The target is a hydrogenase maturation protease from Myxococcota, possibly a single domain of it.

Target sequence: MAVRVIALGSPHGGDDALALELGASLGERYGERVELRLAGRPGPGLLDLLETAAPVLLLDVVRSAASPGTVHRVPLAELESRSLAEEQVSSHGFGPGEALELGRVLGRVLPRGTFVGLEGERFELGAEPSPAMRAACVRFAAAASDALEQLEQERASCTNRV

Starting nanobody (VHH), numbered sequentially along the chain: QVQLVESVGGLVQPGDSLRLSCAASGPTERILGVAWFRQVPGKEREFVSHIAWNGKTKYADSVEGRFTISRDSAKRTVYLQMNTLAPEDTAAYYCAAQLFGGPVGYRPSYFGSWGQGTLVTVSS

The two are predicted to dock like this:
């Protein structure tokens, strides 16, 4: 069973597009080993994409207390609602942590997987990544590839409900 | 719903050029990419060309170097410039859109919105 790669982001939101670009690149590199979903910003609709027996690699660009360019890698089951004040500054909203928390409240069985996130810097419409952020994308891609391959190796067991 | 309308095709001679357009309407910000497919009777729809949301392009081997896909975002229109046309290019041409959130790839089943198709005939 292929790894489902779900990439989140706003296509024209500056650094917020970088996870979408990485997802597309992984789809090209890994072919049929990946079931790719370039999801945009689906809000609660993320739960529909998480309704799968496949292991999930979830990609996003985040704004938190960490420095721009920081790469985060967290088991999907441990991803929590963001407490970032910066999420309140703009009108965007419902992130992956909020979606997973909603899924738990609704009693959904969440898939096994890994979240890999990149701390963004520029989110203005049409902004280009800084040179430092472009360099961070190399580390982002490396972390995502490593997580993907680890998920492939771990899927050998006979059931994903254990 | 995203809607797609192709330009009128045509009857041309071998070696001629023709440009097709595909105008998109509706919630076009949801479009991940636009592709051209073509079909002759008795065969499956064949991938021709694709342009992604980020401007990257892809071509089938049979048309690479002769066809060019491009986009005018202000007009919400995708173009297929077809140069050096040959009789084997005769087909119904369709533009199709795939949306964020759905499957990603170049198979016809991955495209949720389709134009009506337009006939291109290259006479022998």
């Amino acid at each position: 069973m292929a790894v489902r790669v779900i990439a989140l982001g706003s296509p024209h939101g500056g650094d917020d597009a970088l996870a979408l670009e990485l997802g597309a690149s992984l789809g090209e590199r890994y072919g049929e080993r990946v079931e790719l979903r370039l999801a945009g910003r689906p809000g609660p609709g993320l739960l529909d994409l998480l309704e799968t027996a496949a292991p999930v690699l979830l990609l996003d660009v985040v704004r938190s207390a960490a420095s721009p360019g920081t790469v985060h890698r967290v088991p999907l089951a441990e991803l929590e609602s963001r407490s970032l004040a910066e999420e309140q500054v703009s009108s965007h909203g419902f992130g992956p942590g909020e979606a997973l928390e909603l899924g738990r409240v609704l009693g959904r069985v969440l898939p096994r997987g890994t979240f890999v996130g990149l701390e963004g810097e520029r989110f203005e419409l049409g902004a280009e990544p800084s040179p430092a952020m472009r360099a961070a994308c190399v580390r982002f891609a490396a972390a995502a590839s490593d997580a993907l391959e680890q998920l492939e190796q771990e899927r050998a067991s006979c059931t994903n409900r254990v | 719903q995203v809607q797609l309308v192709e330009s009128v095709g045509g009857l041309v001679q071998p070696g001629d050029s023709l440009r097709l357009s595909c105008a998109a309407s509706g919630p076009t910000e949801r479009i991940l990419g636009v592709a051209w497919f073509r079909q002759v009777p008795g065969k499956e729809r064949e991938f021709v060309s694709h342009i992604a949301w980020n401007g990257k392009t892809k071509y089938a081997d049979s048309v690479e170097g002769r066809f060019t896909i491009s986009r005018d975002s202000a007009k919400r229109t995708v173009y297929l410039q077809m140069n050096t046309l040959a009789p084997e290019d005769t087909a119904a041409y369709y533009c199709a859109a795939q949306l964020f959130g759905g499957p990603v790839g170049y198979r016809p089943s991955y495209f949720g919105s389709w134009g009506q198709g337009t006939l291109v005939t290259v006479s022998s």

Every structure and every effect reported here was computed rather than measured.

## Step 1: binder position 100

F100V gave a far worse predicted binder than the starting design, our first incumbent. Phe100, in CDR3, had rested against the target's Pro11, Leu20 and Leu38, a nonpolar patch assembled from a loop, a helix and a strand. With valine, the complex could not be modelled reliably. Presumably the short side chain covered too little of that patch to hold this starting design in place.

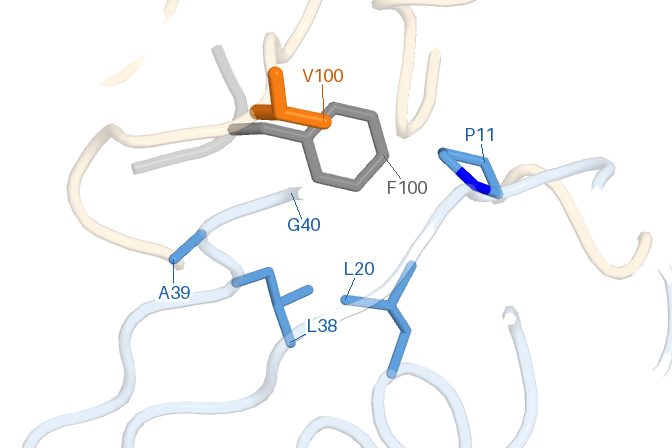
F100V near target Pro11, Leu20 and Leu38, with the old side chain in gray, the new one in orange and target residues in blue. In every panel, a dashed line is a polar contact in that particular model; some don't hold up in repeat predictions, and the text doesn't count them.

## Step 2: binder positions 32 and 102

Set against the incumbent, the L32D/G102D variant was predicted to bind much more weakly. Leu32, in CDR1, had leaned on target Leu38, while Gly102, in CDR3, only grazed target Leu36 and Arg37. No convincing binding mode remained. Either aspartate might have been costly to bury, and the pair gave no way to apportion the loss.

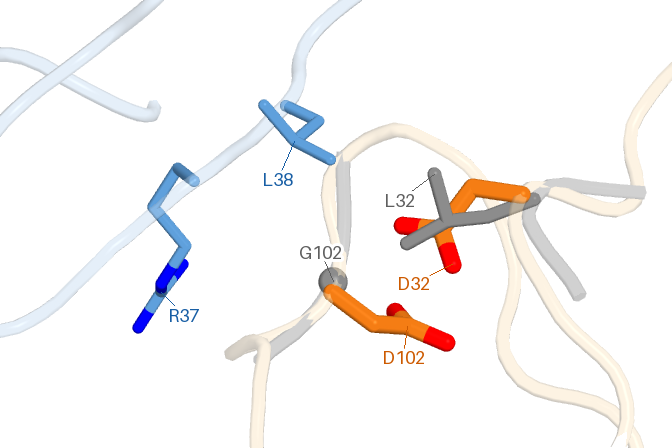
L32D/G102D, shown with target Arg37 and Leu38.

## Step 3: binder position 100

F100M was a predicted regression from the incumbent. Methionine kept the contact with target Pro11 and reached Gly40, but let go of Leu20 and Leu38. Further along CDR3, Val104 gained a main-chain hydrogen bond to target Leu36. My reading is that this bond did not make up for losing the ring's contact with the two leucines.

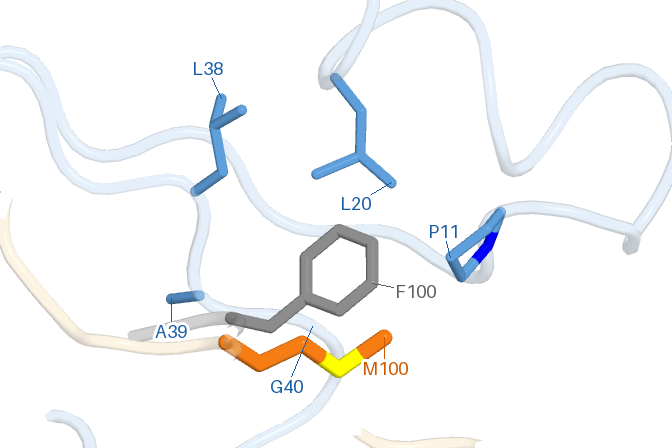
F100M, shown with target Pro11, Leu20, Leu38 and Gly40.

## Step 4: binder position 32

For L32D alone, predicted binding was far lower. The leucine-to-leucine contact with target Leu38 gave way to a complex with no dependable placement, probably because a carboxylate gives up its water and gets nothing back from a hydrocarbon neighbor. This substitution was thus enough to account for step 2, leaving the effect of G102D unknown.

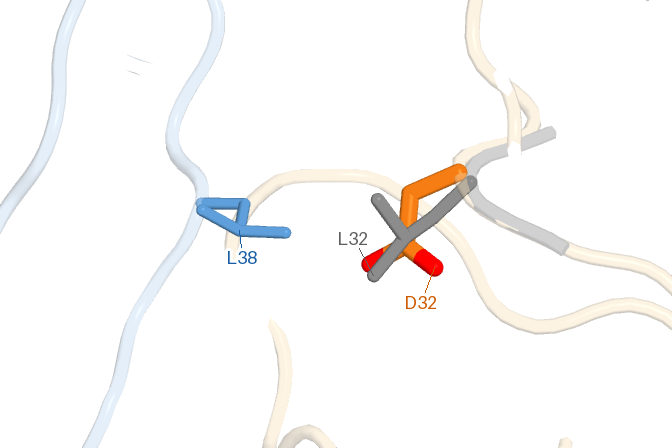
L32D, shown with target Leu38.

## Step 5: binder position 53

W53L made a much poorer binder in the prediction. Trp53, in CDR2, had spread across target Pro11 and the helix residues Leu20 and Glu21, whereas the leucine variant had no well-defined position on the target. Nonpolar character alone was evidently insufficient, and I suspect the broad indole was needed to span loop and helix.

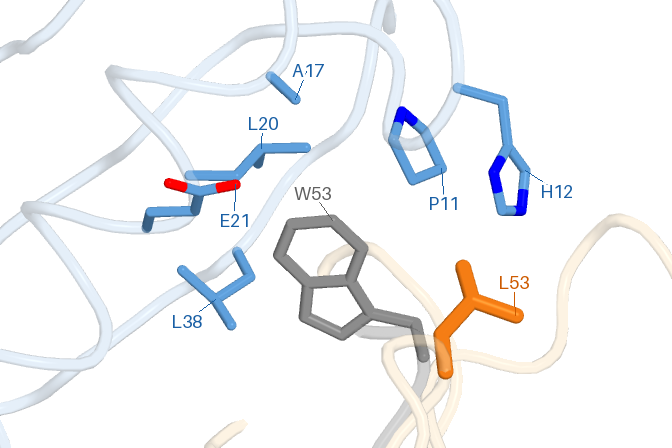
W53L, shown with target Pro11, Leu20, Glu21 and neighboring residues.

## Step 6: binder positions 54 and 100

The N54Q/F100V variant was expected to bind far more weakly than the incumbent. Asn54, in CDR2, had only brushed target Glu21, while Phe100 had covered the nonpolar patch. As with F100V alone, no reliable complex emerged. Glutamine offered no rescue, though its own effect could not be read.

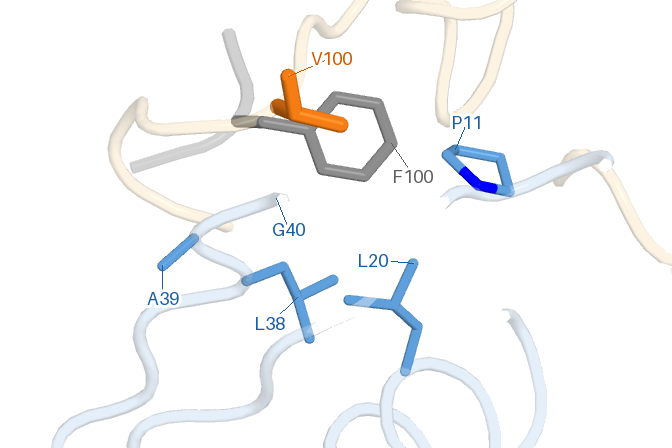
The F100V substitution of this pair, shown with target Pro11, Leu20 and Leu38.

## Step 7: binder position 101

G101S marked a large predicted setback. Gly101 had made a main-chain hydrogen bond with target Leu38, bringing CDR3 right up to the strand, and with serine the binding mode became uncertain. Serine has the same backbone groups, so the likely trouble was either a lack of room or a loop conformation that only glycine adopts easily.

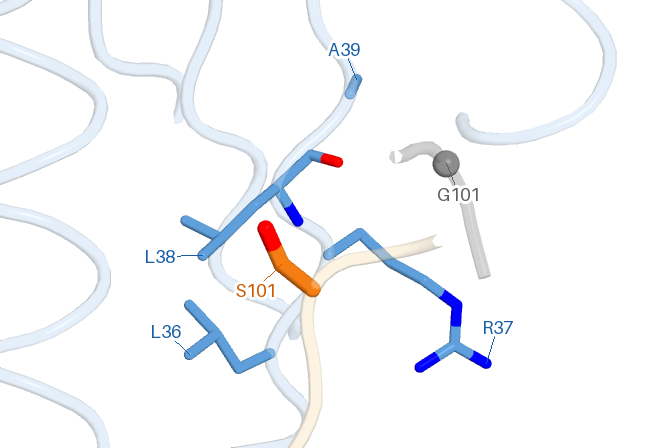
G101S laid onto the earlier design's pose, with target Leu36, Arg37, Leu38 and Ala39.

## Step 8: binder positions 100 and 104

With F100W/V104W, predicted binding was higher, and the variant became the incumbent. Trp100 kept the phenylalanine's contacts with target Pro11, Leu20 and Leu38 and added Ala39. Trp104 lay against target Leu36 and Leu38, as valine had, and also made a main-chain hydrogen bond to Leu36.

Nearby, binder Tyr106 gained a hydrogen bond to target Glu28, and binder Arg107 a salt bridge with Glu32. The larger rings may have seated the whole loop better, but neither substitution could be credited separately.

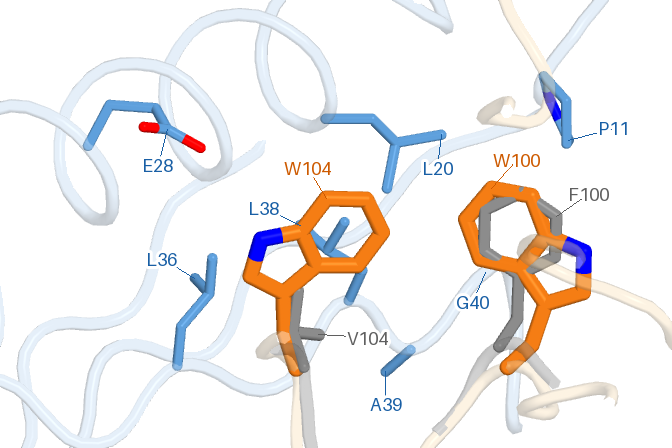
F100W/V104W, shown with target Pro11, Leu20, Glu28, Leu36, Leu38 and Ala39.

## Step 9: binder position 102

G102L produced a worse predicted binder than the new incumbent. Glycine had lightly touched target Leu36, Arg37 and Leu38; leucine merely skimmed the first two, while binder Trp100 picked up Gly40. These small shifts do not really explain the loss. The added bulk found no surface to bury against and may have strained the loop.

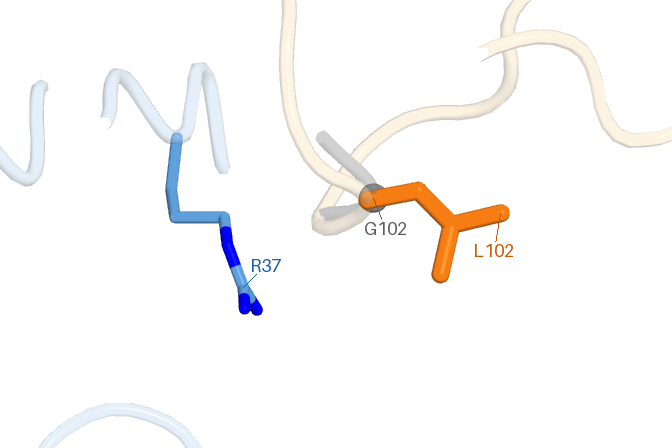
G102L, shown with target Arg37.

## Step 10: binder position 100

The W100I variant and the incumbent were predicted to bind about equally, so tryptophan stayed. Of its four target partners, Pro11, Leu20, Leu38 and Ala39, isoleucine kept only Ala39, although binder Leu32 now reached Pro11.

An aromatic ring was therefore not essential here. The contrast with F100V may mean that Trp104 and the new polar contacts had made the loop less reliant on position 100, but isoleucine and valine were never compared in the same background.

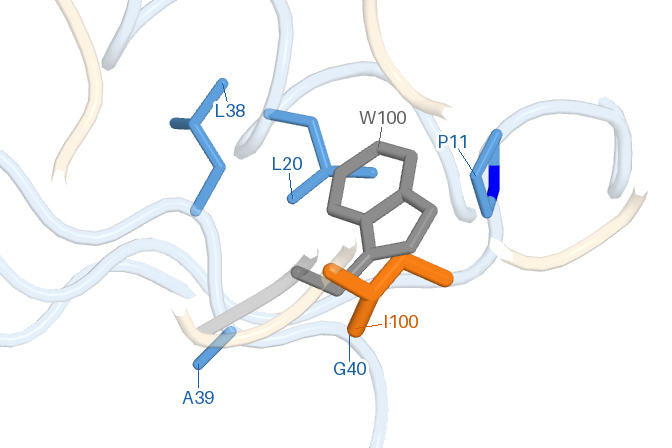
W100I, shown with target Pro11, Leu20, Leu38 and Ala39.

## Step 11: binder positions 101 and 103

G101K/P103G fell far behind the incumbent in predicted binding. The backbone of Gly101 had been hydrogen-bonded to both Arg37 and Leu38 of the target, and Pro103 had rested on Arg37. The variant could not be placed with confidence. Lysine might have crowded the strand, and exchanging proline for glycine might have loosened the loop; the two effects could not be separated.

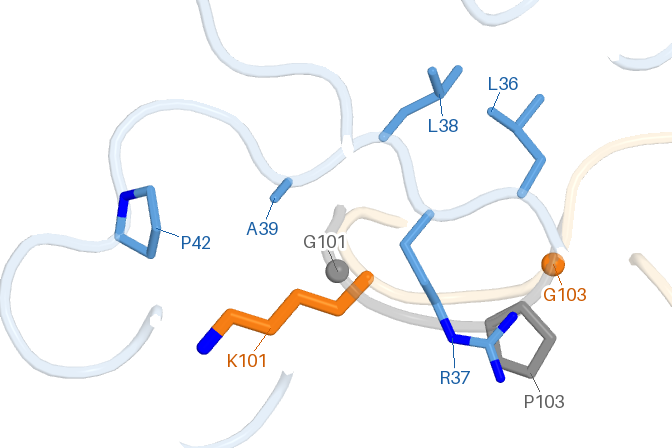
G101K/P103G, shown with target Leu36, Arg37, Leu38 and Ala39.

## Step 12: binder position 101

For G101Y, computed binding dropped steeply. In place of glycine's hydrogen bonds to target Arg37 and Leu38, there was no trustworthy interface to inspect. Since small serine and large tyrosine both did badly, the position seemed to want no side chain at all.

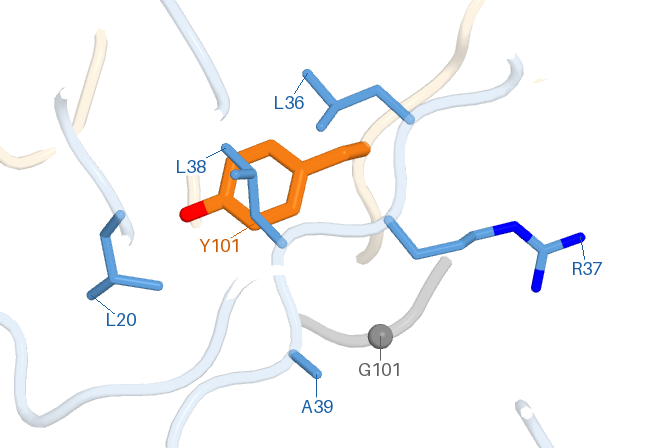
G101Y laid onto the earlier design's pose, with target Leu20, Leu36, Arg37 and Leu38.

## Step 13: binder position 53

W53D yielded a far worse predicted binder. In this incumbent, Trp53 covered target Ala24 and Leu38 as well as Pro11, Leu20 and Glu21. With aspartate, no clear binding mode was found. Repulsion from Glu21 may have contributed, but neutral leucine had also fared badly, so losing the ring was the simpler explanation.

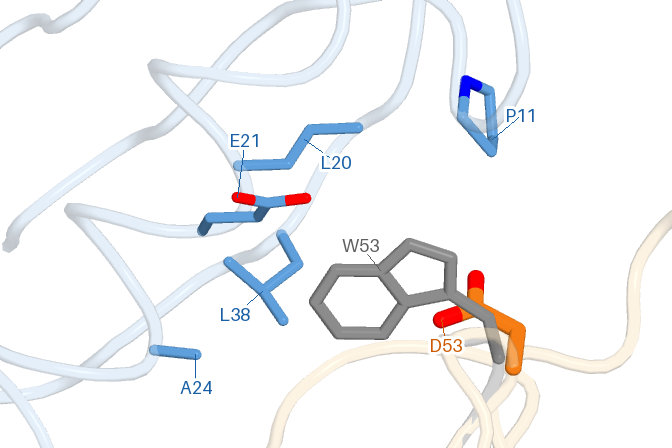
W53D laid onto the earlier design's pose, with target Pro11, Leu20, Glu21, Ala24 and Leu38.

## Step 14: binder position 103

The P103R variant was predicted to bind far more tightly than the incumbent, and replaced it. Proline had touched only target Arg37. Arginine kept that contact, lay along Glu35 and formed a salt bridge with Glu32. Its shape appeared well suited to the site, with a long stem to cover the strand and a charged tip to reach the acidic residue in the adjoining loop.

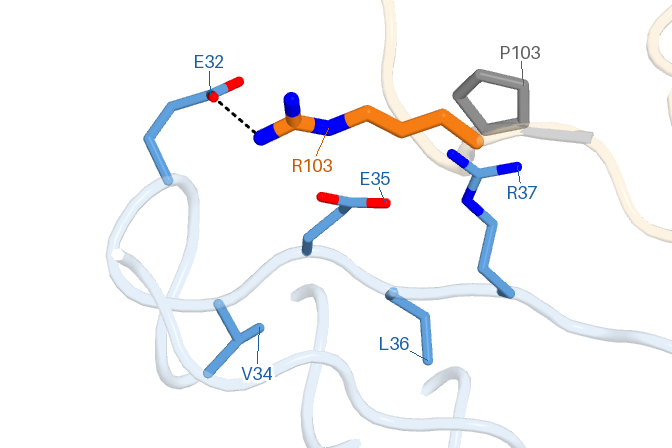
P103R, shown with target Glu32, Glu35 and Arg37.

## Step 15: binder position 103

R103V was a predicted step down from the incumbent. Valine still sat against target Glu35 and Arg37, but the salt bridge with Glu32 was gone. Because the packing partners were unchanged, this suggested that arginine's charge and reach supplied at least part of its advantage.

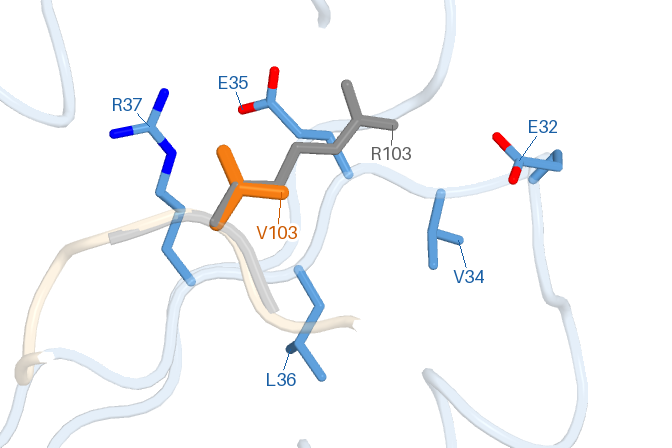
R103V, shown with target Glu32, Glu35 and Arg37.

## Step 16: binder position 53

With W53N, expected binding was much lower. Tryptophan had again covered target Pro11, Leu20, Glu21, Ala24 and Leu38, and the asparagine variant had no reliable pose. A neutral amide thus did as badly as an acid or an aliphatic chain, which pointed to the indole's size and flat face as the features that mattered.

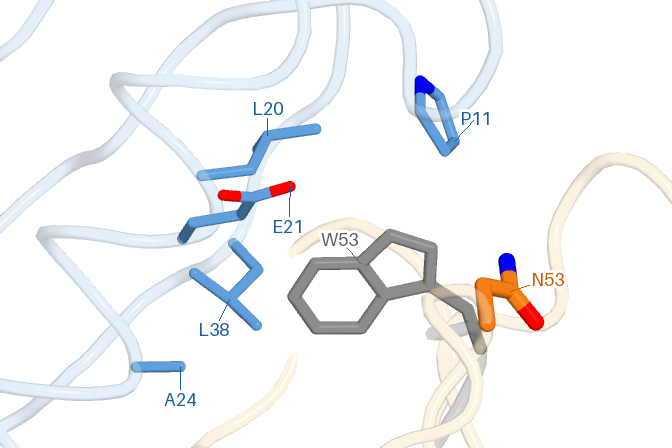
W53N, shown with target Pro11, Leu20, Glu21, Ala24 and Leu38.

## Step 17: binder position 111

F111Y gave a better predicted binder and was carried forward as the incumbent. Neither phenylalanine nor tyrosine at this CDR3 position made a persistent contact with the target, so the contacts do not explain the gain. The hydroxyl might have helped organize the loop, but that is conjecture.

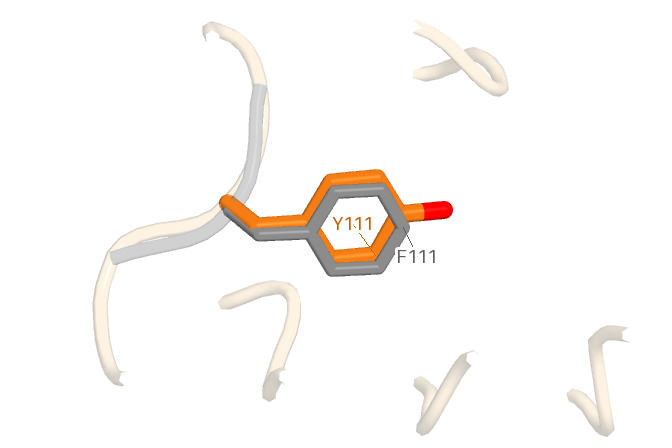
F111Y, with no target residue close enough to be drawn.

## Step 18: binder position 32

Compared with the incumbent, the L32F variant was predicted to bind far more weakly. Leucine had fitted against target Leu38, whereas phenylalanine left the complex poorly defined. Taken with L32D, this suggested a site selective for shape as well as nonpolar character, perhaps too confined for a rigid ring.

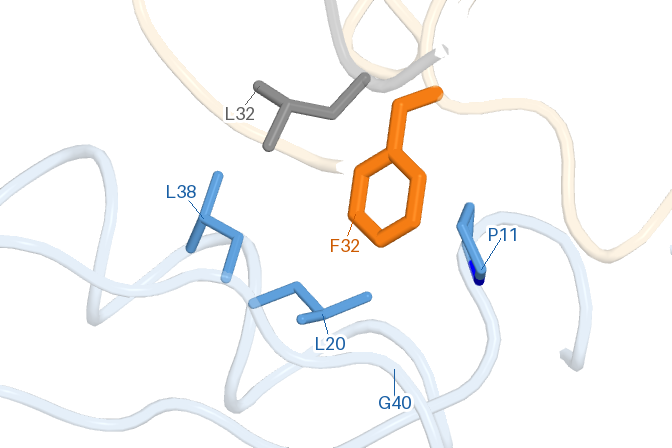
L32F, shown with target Pro11, Leu20, Leu38 and Gly40.

## What this target wants

The best design came from step 17. It carried F100W/P103R/V104W/F111Y and was predicted to bind far better than the start, with a confidently modelled interface.

Final sequence: QVQLVESVGGLVQPGDSLRLSCAASGPTERILGVAWFRQVPGKEREFVSHIAWNGKTKYADSVEGRFTISRDSAKRTVYLQMNTLAPEDTAAYYCAAQLWGGRWGYRPSYYGSWGQGTLVTVSS

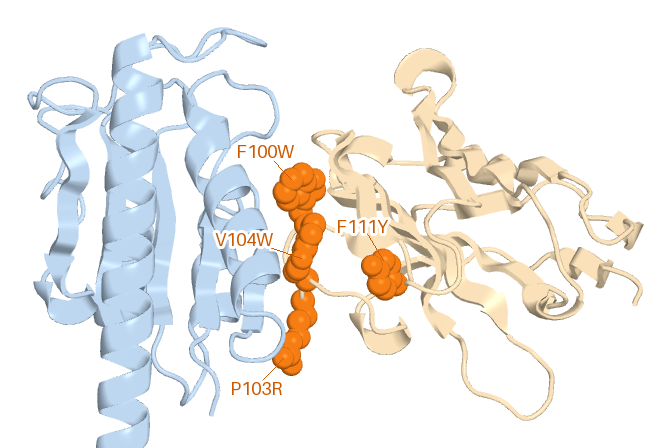
The whole final complex, with the target in pale blue, the binder in pale orange and side chains that differ from the start as orange spheres.

The predictions favor thorough coverage of the target's nonpolar patch around Pro11, Leu20 and Leu38. On the binder, that meant leucine at 32, tryptophan at 53 and a bulky nonpolar residue at 100, where isoleucine matched tryptophan once Trp104 was present.

They also favor a close approach of CDR3 to the target's strand, with Gly101 and Trp104 making main-chain hydrogen bonds to Leu38 and Leu36, and glycine retained at 102. Tyrosine was preferred at 111, for reasons the contacts left open.

At the acidic edge of the site, they favor positive charges and hydrogen-bond donors, most clearly binder Arg103 reaching target Glu32. In the final model, binder Arg107 and Tyr110 also engaged Glu32, while Lys58, Trp104 and Tyr106 engaged Glu28, though none of these interactions was tested alone.

The changes to avoid, on these predictions, are a side chain at 101, a smaller residue at 53, an acid or a ring at 32, leucine at 102, giving up arginine at 103, and valine or methionine at 100 in the starting background.